# Fitting a nanobody to a response regulator

An aspartate sits where a loop meets a strand, its negative charge flanked in sequence by valines and a proline. It belongs to the target, a two-component system response regulator from Rhodocyclales, and the binder is a nanobody. Every structure and outcome here is a computed prediction, with no laboratory measurement behind it.

Target sequence: MSQTKTLTTERGTPLRLLVVVPEQEGESAVERHLARTAAPGCEVIGRAFTETQALHRYFQCVPDVVILDCAVVPEEPARLVGLLKRMAPGSCIIALVGAADSVAACAARALGADAVGLLDDLSGLLDKLAAADTV

Starting nanobody: QVQLQESGGGLVQPGGSLRLSCAASGFTVRKSIMRWYRQAPGEEREFVAFIRRNGDSANYADSVKGRFTISRDNGKNTLYLQMNSLKPEDTAVYFCVAKISLSLDSWGQGTQVTVSS

Predicted structure:
């Protein structure tokens, strides 16, 4: 009976990601990392290079997770976290920082980032955010 | 085993309201990423609403923002979608979806919502 089917045979829909990184030619380091480590489990559905773009794209794209490279605004690291949480309290934000004990990491946690880590941590952070609590 | 069962769909006039339920078993709704999707005839599945694993945060597609509210009852292990001010454009099969892992989702069978006079 269809009611008793328990497992999907479907490959999961990718997590829909908005990537906020410093502007550069071609793919960012974040995007290359995701392609290498987390595809096909995620899909970058939008890019932003400034706080203003990030806010606009967030409401256009409706992502599952925002990946913020805190180097986007080095003078005010993690400020976007606070802005997004105020405007979209349901947002889910991973803040990428250069060091775990940095000012940016502290600011991101204080401003409410859902996860904070280094680029090398990103796939693990996504995995934790995606995992259901089974049993 | 993971199971999702939607209910609460039906026929409603424009401007009306419906509340969809998604009963979950085999995992804990409170600690899961869960979403509502919908699919109109001849169209691809469309994101509707997302609720975070840690509580009261929600996110919505622009087309439903202000009209729909996602919520959950952890005691009943059930996800809800309150749909107000319904429009004919909201006509679709609505699916409850839970991420099981980064690569896998569990989908319910869907419940039909029809908004028509």
């Amino acid at each position: 009976m269809s009611q008793t089917k328990t497992l999907t045979t479907e490959r999961g829909t990718p997590l829909r990601l908005l990537v906020v990184v410093p502007e550069q030619e071609g793919e960012s380091a974040v995007e290359r990392h995701l392609a290498r480590t987390a595809a096909p489990g995620c899909e970058v559905i939008g890019r932003a290079f400034t706080e203003t773009q990030a806010l606009h794209r967030y409401f256009q794209c409706v992502p599952d997770v925002v990946i913020l490279d805190c180097a986007v605004v080095p003078e005010e690291p993690a400020r976007l976290v606070g802005l997004l949480k105020r405007m979209a309290p349901g947002s889910c934000i991973i803040a990428l920082v250069g060091a775990a004990d940095s000012v940016a990491a502290c600011a991101a946690r204080a401003l409410g980032a859902d996860a904070v880590g280094l680029l090398d941590d990103l796939s693990g952070l996504l995995d934790k955010l995606a995992a259901a609590d089974t049993v | 085993q993971v199971q999702l069962q939607e209910s609460g769909g039906g026929l409603v006039q424009p401007g009306g309201s419906l509340r969809l339920s998604c009963a979950a078993s085999g995992f804990t709704v409170r600690k899961s990423i869960m979403r509502w999707y919908r699919q109109a005839p001849g169209e691809e599945r469309e994101f509707v609403a997302f609720i975070r694993r840690n509580g009261d945060s929600a996110n919505y597609a622009d087309s439903v923002k202000g009209r729909f509210t996602i919520s959950r009852d952890n005691g009943k292990n059930t996800l809800y979608l309150q749909m107000n001010s319904l429009k004919p454009e909201d006509t679709a099969v609505y699916f409850c979806v839970a991420k099981i892992s980064l690569s896998l989702d569990s989908w319910g069978q869907g419940t039909q919502v029809t908004v028509s006079s």

Numbering runs sequentially along each chain, rather than by an antibody scheme. Each variant is made from, and compared with, the baseline, meaning the best design so far. All edits are in the binder.

## The CDR3 and CDR1 loops

What happens when Asp105 in CDR3 is changed to Glu?

The variant ranks lower. Glutamate keeps the charge and adds a carbon, but neither design settles into a reliable position on the target, so no contact explains the difference. The starting design remains the baseline.

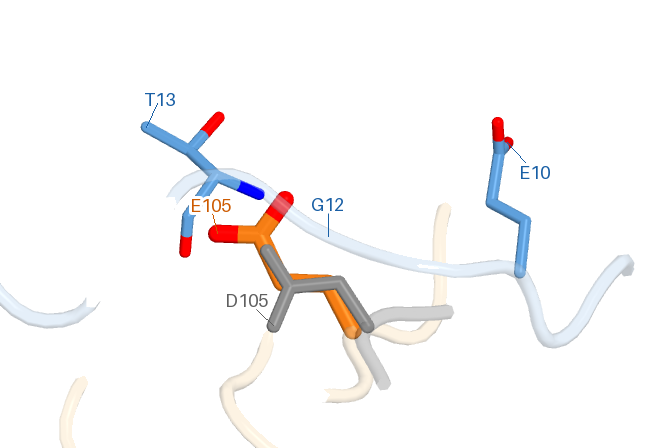
Asp105 to Glu, with the old side chain gray, the new one orange, and target Glu10, Gly12 and Thr13 blue. In every panel, a dashed line is a polar contact in that particular model; the text follows the consensus of the predictions, so the two can differ.

Does Leu102 to Ile, also in CDR3, make a difference?

It ranks about level with the baseline and is not kept. The edit only moves a branch within a hydrophobic side chain, and the binder's placement stays uncertain.

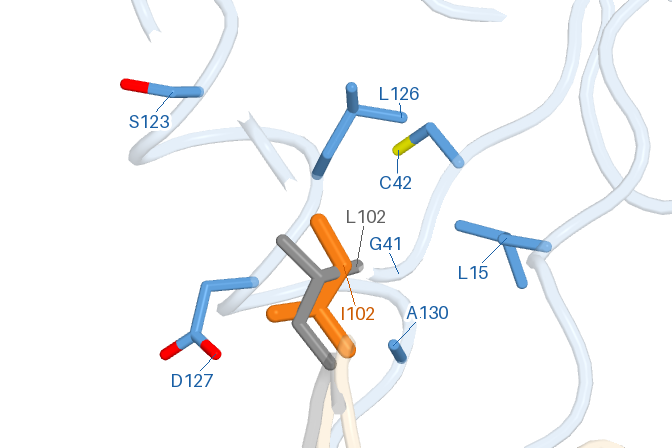
Leu102 to Ile, near target Leu15, Leu126, Asp127 and Ala130.

How does Ile33 to Phe in CDR1 fare?

It is predicted to boost binding greatly. The nanobody now takes up a well-defined position, with Phe33 against the target's Leu15, Asp64, Val65 and Ala130. The broad ring probably fills this mostly nonpolar patch more fully than isoleucine can. This variant becomes the baseline.

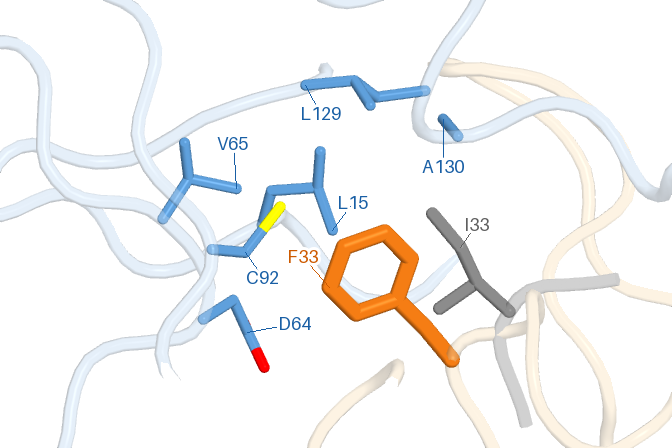
Ile33 to Phe, among target Leu15, Asp64, Val65 and Ala130.

What follows from Phe27 to Arg in CDR1 together with Leu102 to Phe?

The pair ranks far lower and is dropped. In the baseline, Phe27 rests on target Ala132. Leu102 nestles among target Leu15, Ala38, Gly41, Leu126, Asp127 and Ala130, and its backbone hydrogen bonds to Asp127. The variant has no dependable placement. A ring may crowd the leucine's pocket, or a charge may suit position 27 poorly, but the two effects cannot be separated.

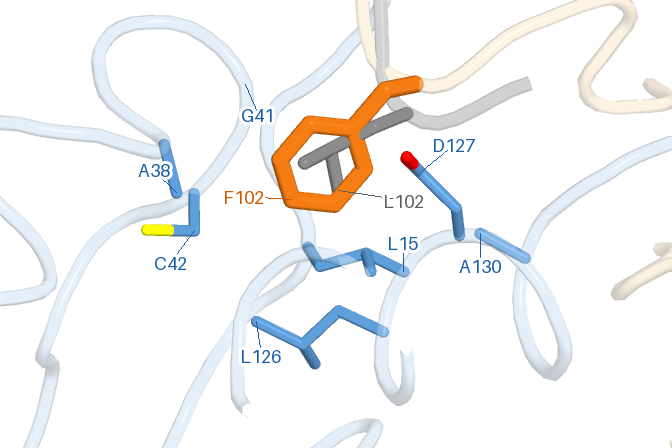
Leu102 to Phe, with target Leu15, Ala38, Gly41, Leu126 and Asp127.

## Near the two ends of the target chain

Where do Phe27 to Tyr and, in CDR2, Arg53 to Pro leave the design?

Predicted binding is about unchanged, and the baseline stands. Tyr27 keeps a ring on target Ala132, while Pro53 lies against target Cys92, which arginine only grazed. The salt bridge to target Asp64 passes from binder Arg35 to Arg52, and binder Phe33 loses part of its packing. Gains and losses may cancel.

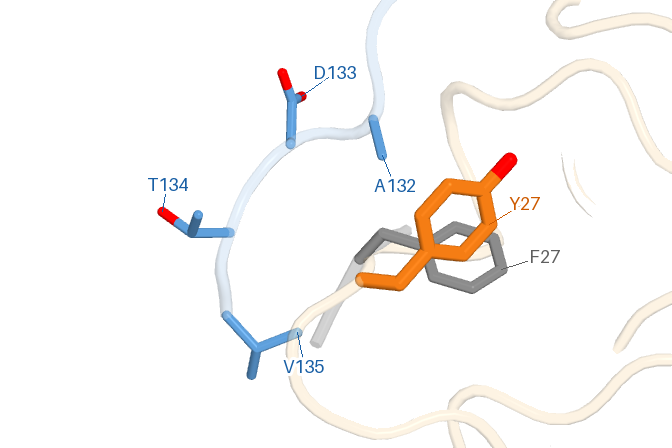
Phe27 to Tyr, beside target Ala132, Asp133, Thr134 and Val135.

What about Phe27 to Glu with Leu104 to Phe in CDR3?

This variant underperforms in silico, so neither edit stays. Glu27 gives up the packing on target Ala132 and merely brushes Asp133, another acid. Phe104 lies along target Thr9, Glu10 and Arg11, which leucine hardly reached, while binder Asn54 loses its hydrogen bond to target Asp114. The added packing apparently does not cover the losses.

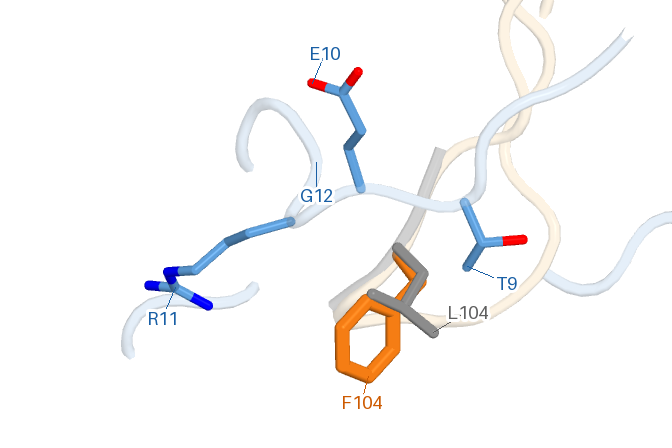
Leu104 to Phe, alongside target Thr9, Glu10, Arg11 and Gly12.

How does Gly26 to Ala in CDR1, paired with Leu104 to Val, compare?

It ranks lower and is set aside. Ala26, like the glycine, only skims target Thr134 and Val135, and Val104 gains packing against target Thr9. These contacts do not account for the decline.

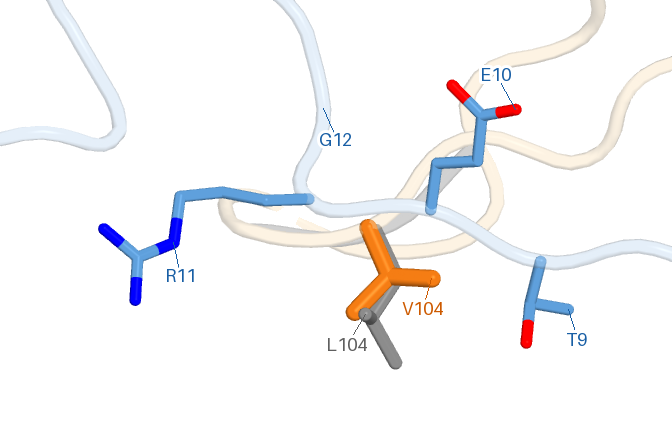
Leu104 to Val, alongside target Thr9, Glu10, Arg11 and Gly12.

## CDR2 and the middle of CDR3

What is the effect of Phe50 to Leu and Arg52 to Ile, both in CDR2?

Together they far outperform the baseline in silico, and both are carried forward. Phe50 made only glancing contact with target Val62 and Asp64, whereas Leu50 sits against target Arg16. Arg52 hydrogen bonded to target Tyr58 and leaned on it and Val62, both of which Ile52 touches lightly. Some hydrogen bonds elsewhere also vanish, so the contacts alone explain the gain poorly. Smaller aliphatic side chains may seat this face more comfortably, and removing a positive charge near target Arg16 may help.

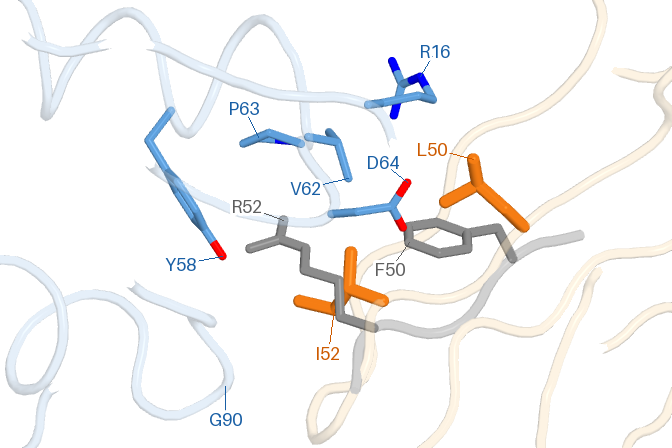
Phe50 to Leu and Arg52 to Ile, with target Arg16, Tyr58, Val62 and Asp64.

What comes of Ala58 to Met in CDR2 plus Ser103 to Arg in CDR3?

The variant ranks higher and becomes the baseline. Ser103 had only faint contacts, but the long Arg103 donates hydrogen bonds to the backbone of target Thr37 and Ala39, at the end of a helix. Met58, like alanine, scarcely meets target Val62, though binder Ile52 now presses on it. The arginine's bonds are a plausible cause, but neither edit is tested alone.

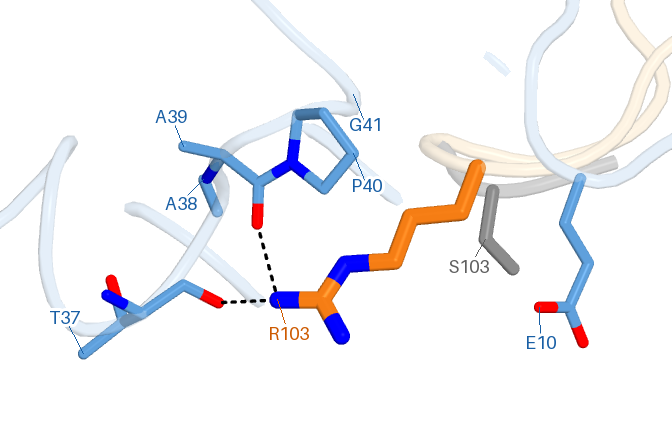
Ser103 to Arg, near target Thr37, Ala38, Ala39 and Pro40.

## Around the target's Thr13, Leu15 and Asp64

How does the design respond to Arg35 to Asp in CDR1 and Arg53 to Leu?

These edits are predicted to diminish binding sharply, and the baseline holds. Arg35 lies against target Thr13, hydrogen bonds to the backbone of Pro14 and forms a salt bridge with Asp64. Asp35 instead sets a negative charge beside that aspartate. Swapping attraction for repulsion likely outweighs the new packing of Leu53 on target Cys92.

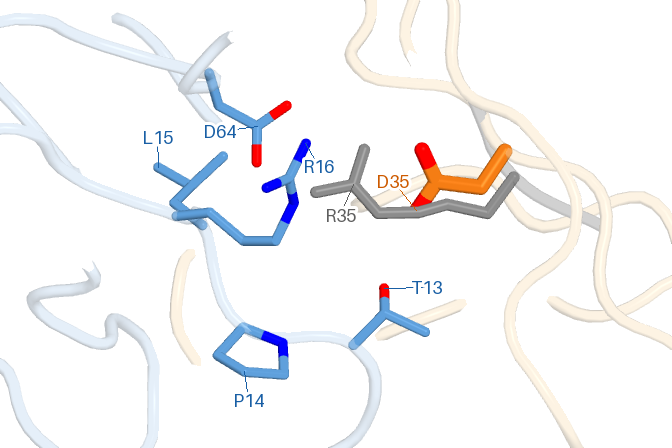
Arg35 to Asp, with target Thr13, Pro14, Arg16 and Asp64.

What does Val97 to Lys in CDR3 do on its own?

It ranks far lower and is discarded. Valine hardly touches target Thr13, while lysine hydrogen bonds to it. However, binder Tyr37 and Asp105 both lose their packing on that threonine, and binder Arg35 loses its bond to target Pro14. The long, charged side chain seems to gain its hydrogen bond by disturbing its neighbors.

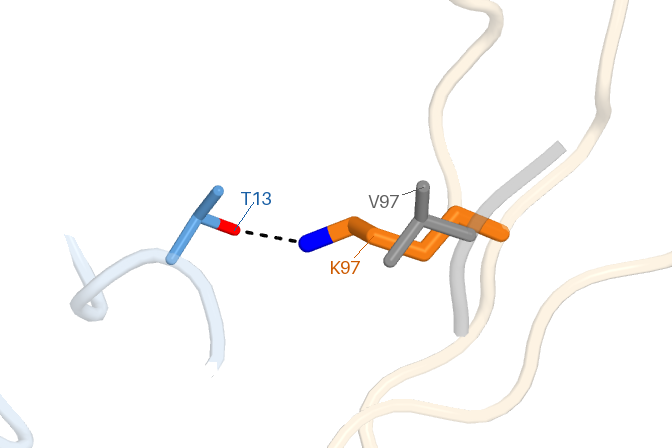
Val97 to Lys, next to target Thr13.

Where does a variant with Phe33 to Asn and Arg53 to Trp land?

It underperforms by a wide margin in silico and is not adopted. The binder can no longer be placed with confidence. Small, polar asparagine is probably a poor substitute for the ring against target Leu15, Val65 and Ala130, in line with the earlier effect of introducing Phe33. Bulky tryptophan, replacing an arginine at the fringe of the interface, may also contribute.

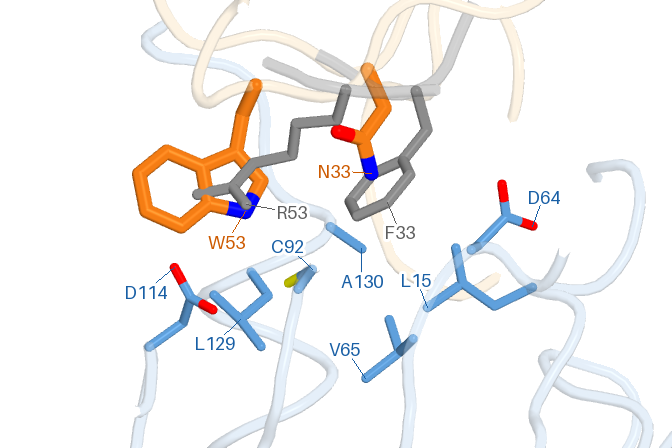
Phe33 to Asn and Arg53 to Trp, with target Leu15, Val65, Cys92 and Ala130.

What results from Gly26 to Tyr combined with Arg35 to Gly?

The combination ranks far lower, leaving the baseline in place. Tyr26 adds a backbone hydrogen bond with target Val135, but Gly35 keeps none of arginine's contacts with target Thr13, Pro14 and Asp64. Binder Lys31 also loses its salt bridge to target Asp133. Since no repelling charge is added this time, the result suggests that losing Arg35 is costly in itself.

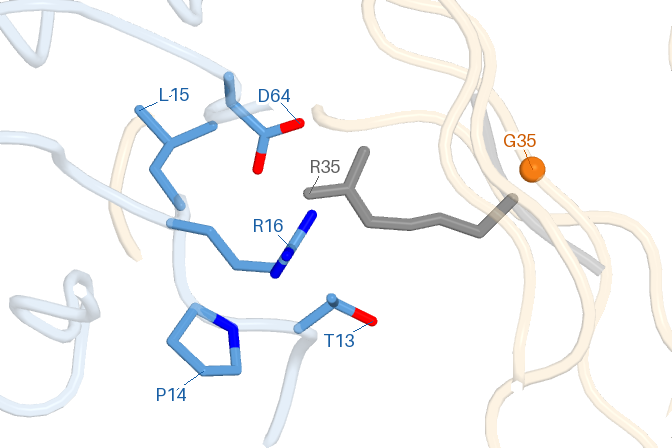
Arg35 to Gly, with target Thr13, Pro14, Leu15 and Asp64.

How do Asn54 to His in CDR2 and Leu102 to Met perform?

They are predicted to diminish binding and are not retained. Position 54 stays in marginal contact with target Gly90. Met102 touches the same pocket residues as leucine, but the backbone hydrogen bond to target Asp127 is gone. Flexible methionine may seat the loop less well, despite new contacts elsewhere.

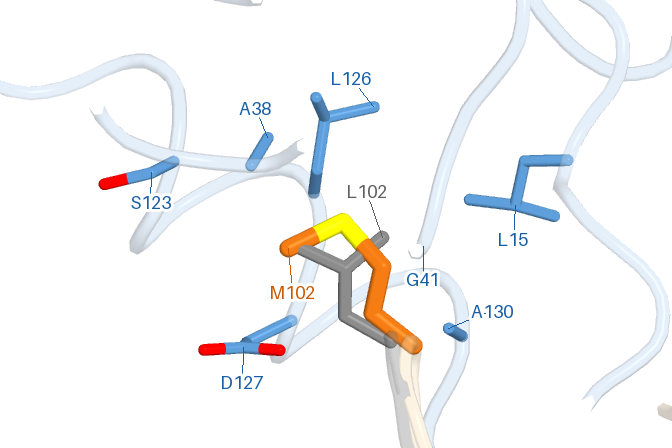
Leu102 to Met, among target Leu15, Ala38, Leu126 and Asp127.

What happens with Leu50 to Glu and Asp105 to Gly?

The variant ranks far lower, and the baseline is unchanged. Leu50 had rested on target Arg16, and Asp105 had hydrogen bonded to both the backbone and side chain of target Thr13. Now no reliable arrangement emerges. Glycine cannot make those side-chain bonds and may loosen CDR3. Glutamate could in principle pair with target Arg16, but its own effect is unknown.

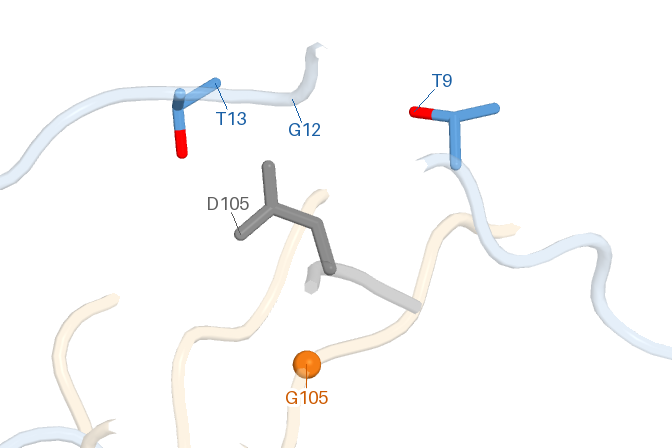
Asp105 to Gly, with the variant laid onto the earlier design's pose near target Thr9, Gly12 and Thr13.

## The whole interface

The best design carries Ile33 to Phe, Phe50 to Leu, Arg52 to Ile, Ala58 to Met and Ser103 to Arg. It ranks far higher than the start and has a confidently predicted interface.

Final sequence: QVQLQESGGGLVQPGGSLRLSCAASGFTVRKSFMRWYRQAPGEEREFVALIIRNGDSMNYADSVKGRFTISRDNGKNTLYLQMNSLKPEDTAVYFCVAKISLRLDSWGQGTQVTVSS

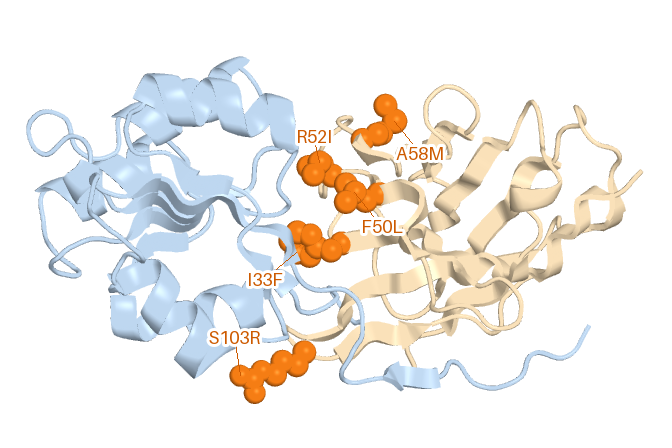
The final complex, with the target pale blue, the binder pale orange, and side chains that differ from the start as orange spheres.

The predictions favor a hydrophobic center around target Leu15, supplied by phenylalanine at binder position 33 and leucine at 102. Phe33 has the clearest support, because it was introduced alone. Beside this center they favor polar partners: Arg35 for target Asp64 and Pro14, and Asp105 for target Thr13. Paired edits also point to aliphatic side chains at binder positions 50 and 52, a long hydrogen bond donor at 103, and an aromatic ring at 27.

The predictions disfavor lysine at binder position 97, where it appears to upset the contacts around target Thr13. With less certainty, since these edits came in pairs, they argue against acid or glycine at 35, a small polar residue at 33, phenylalanine or methionine at 102, charge at 27, glutamate at 50 and glycine at 105.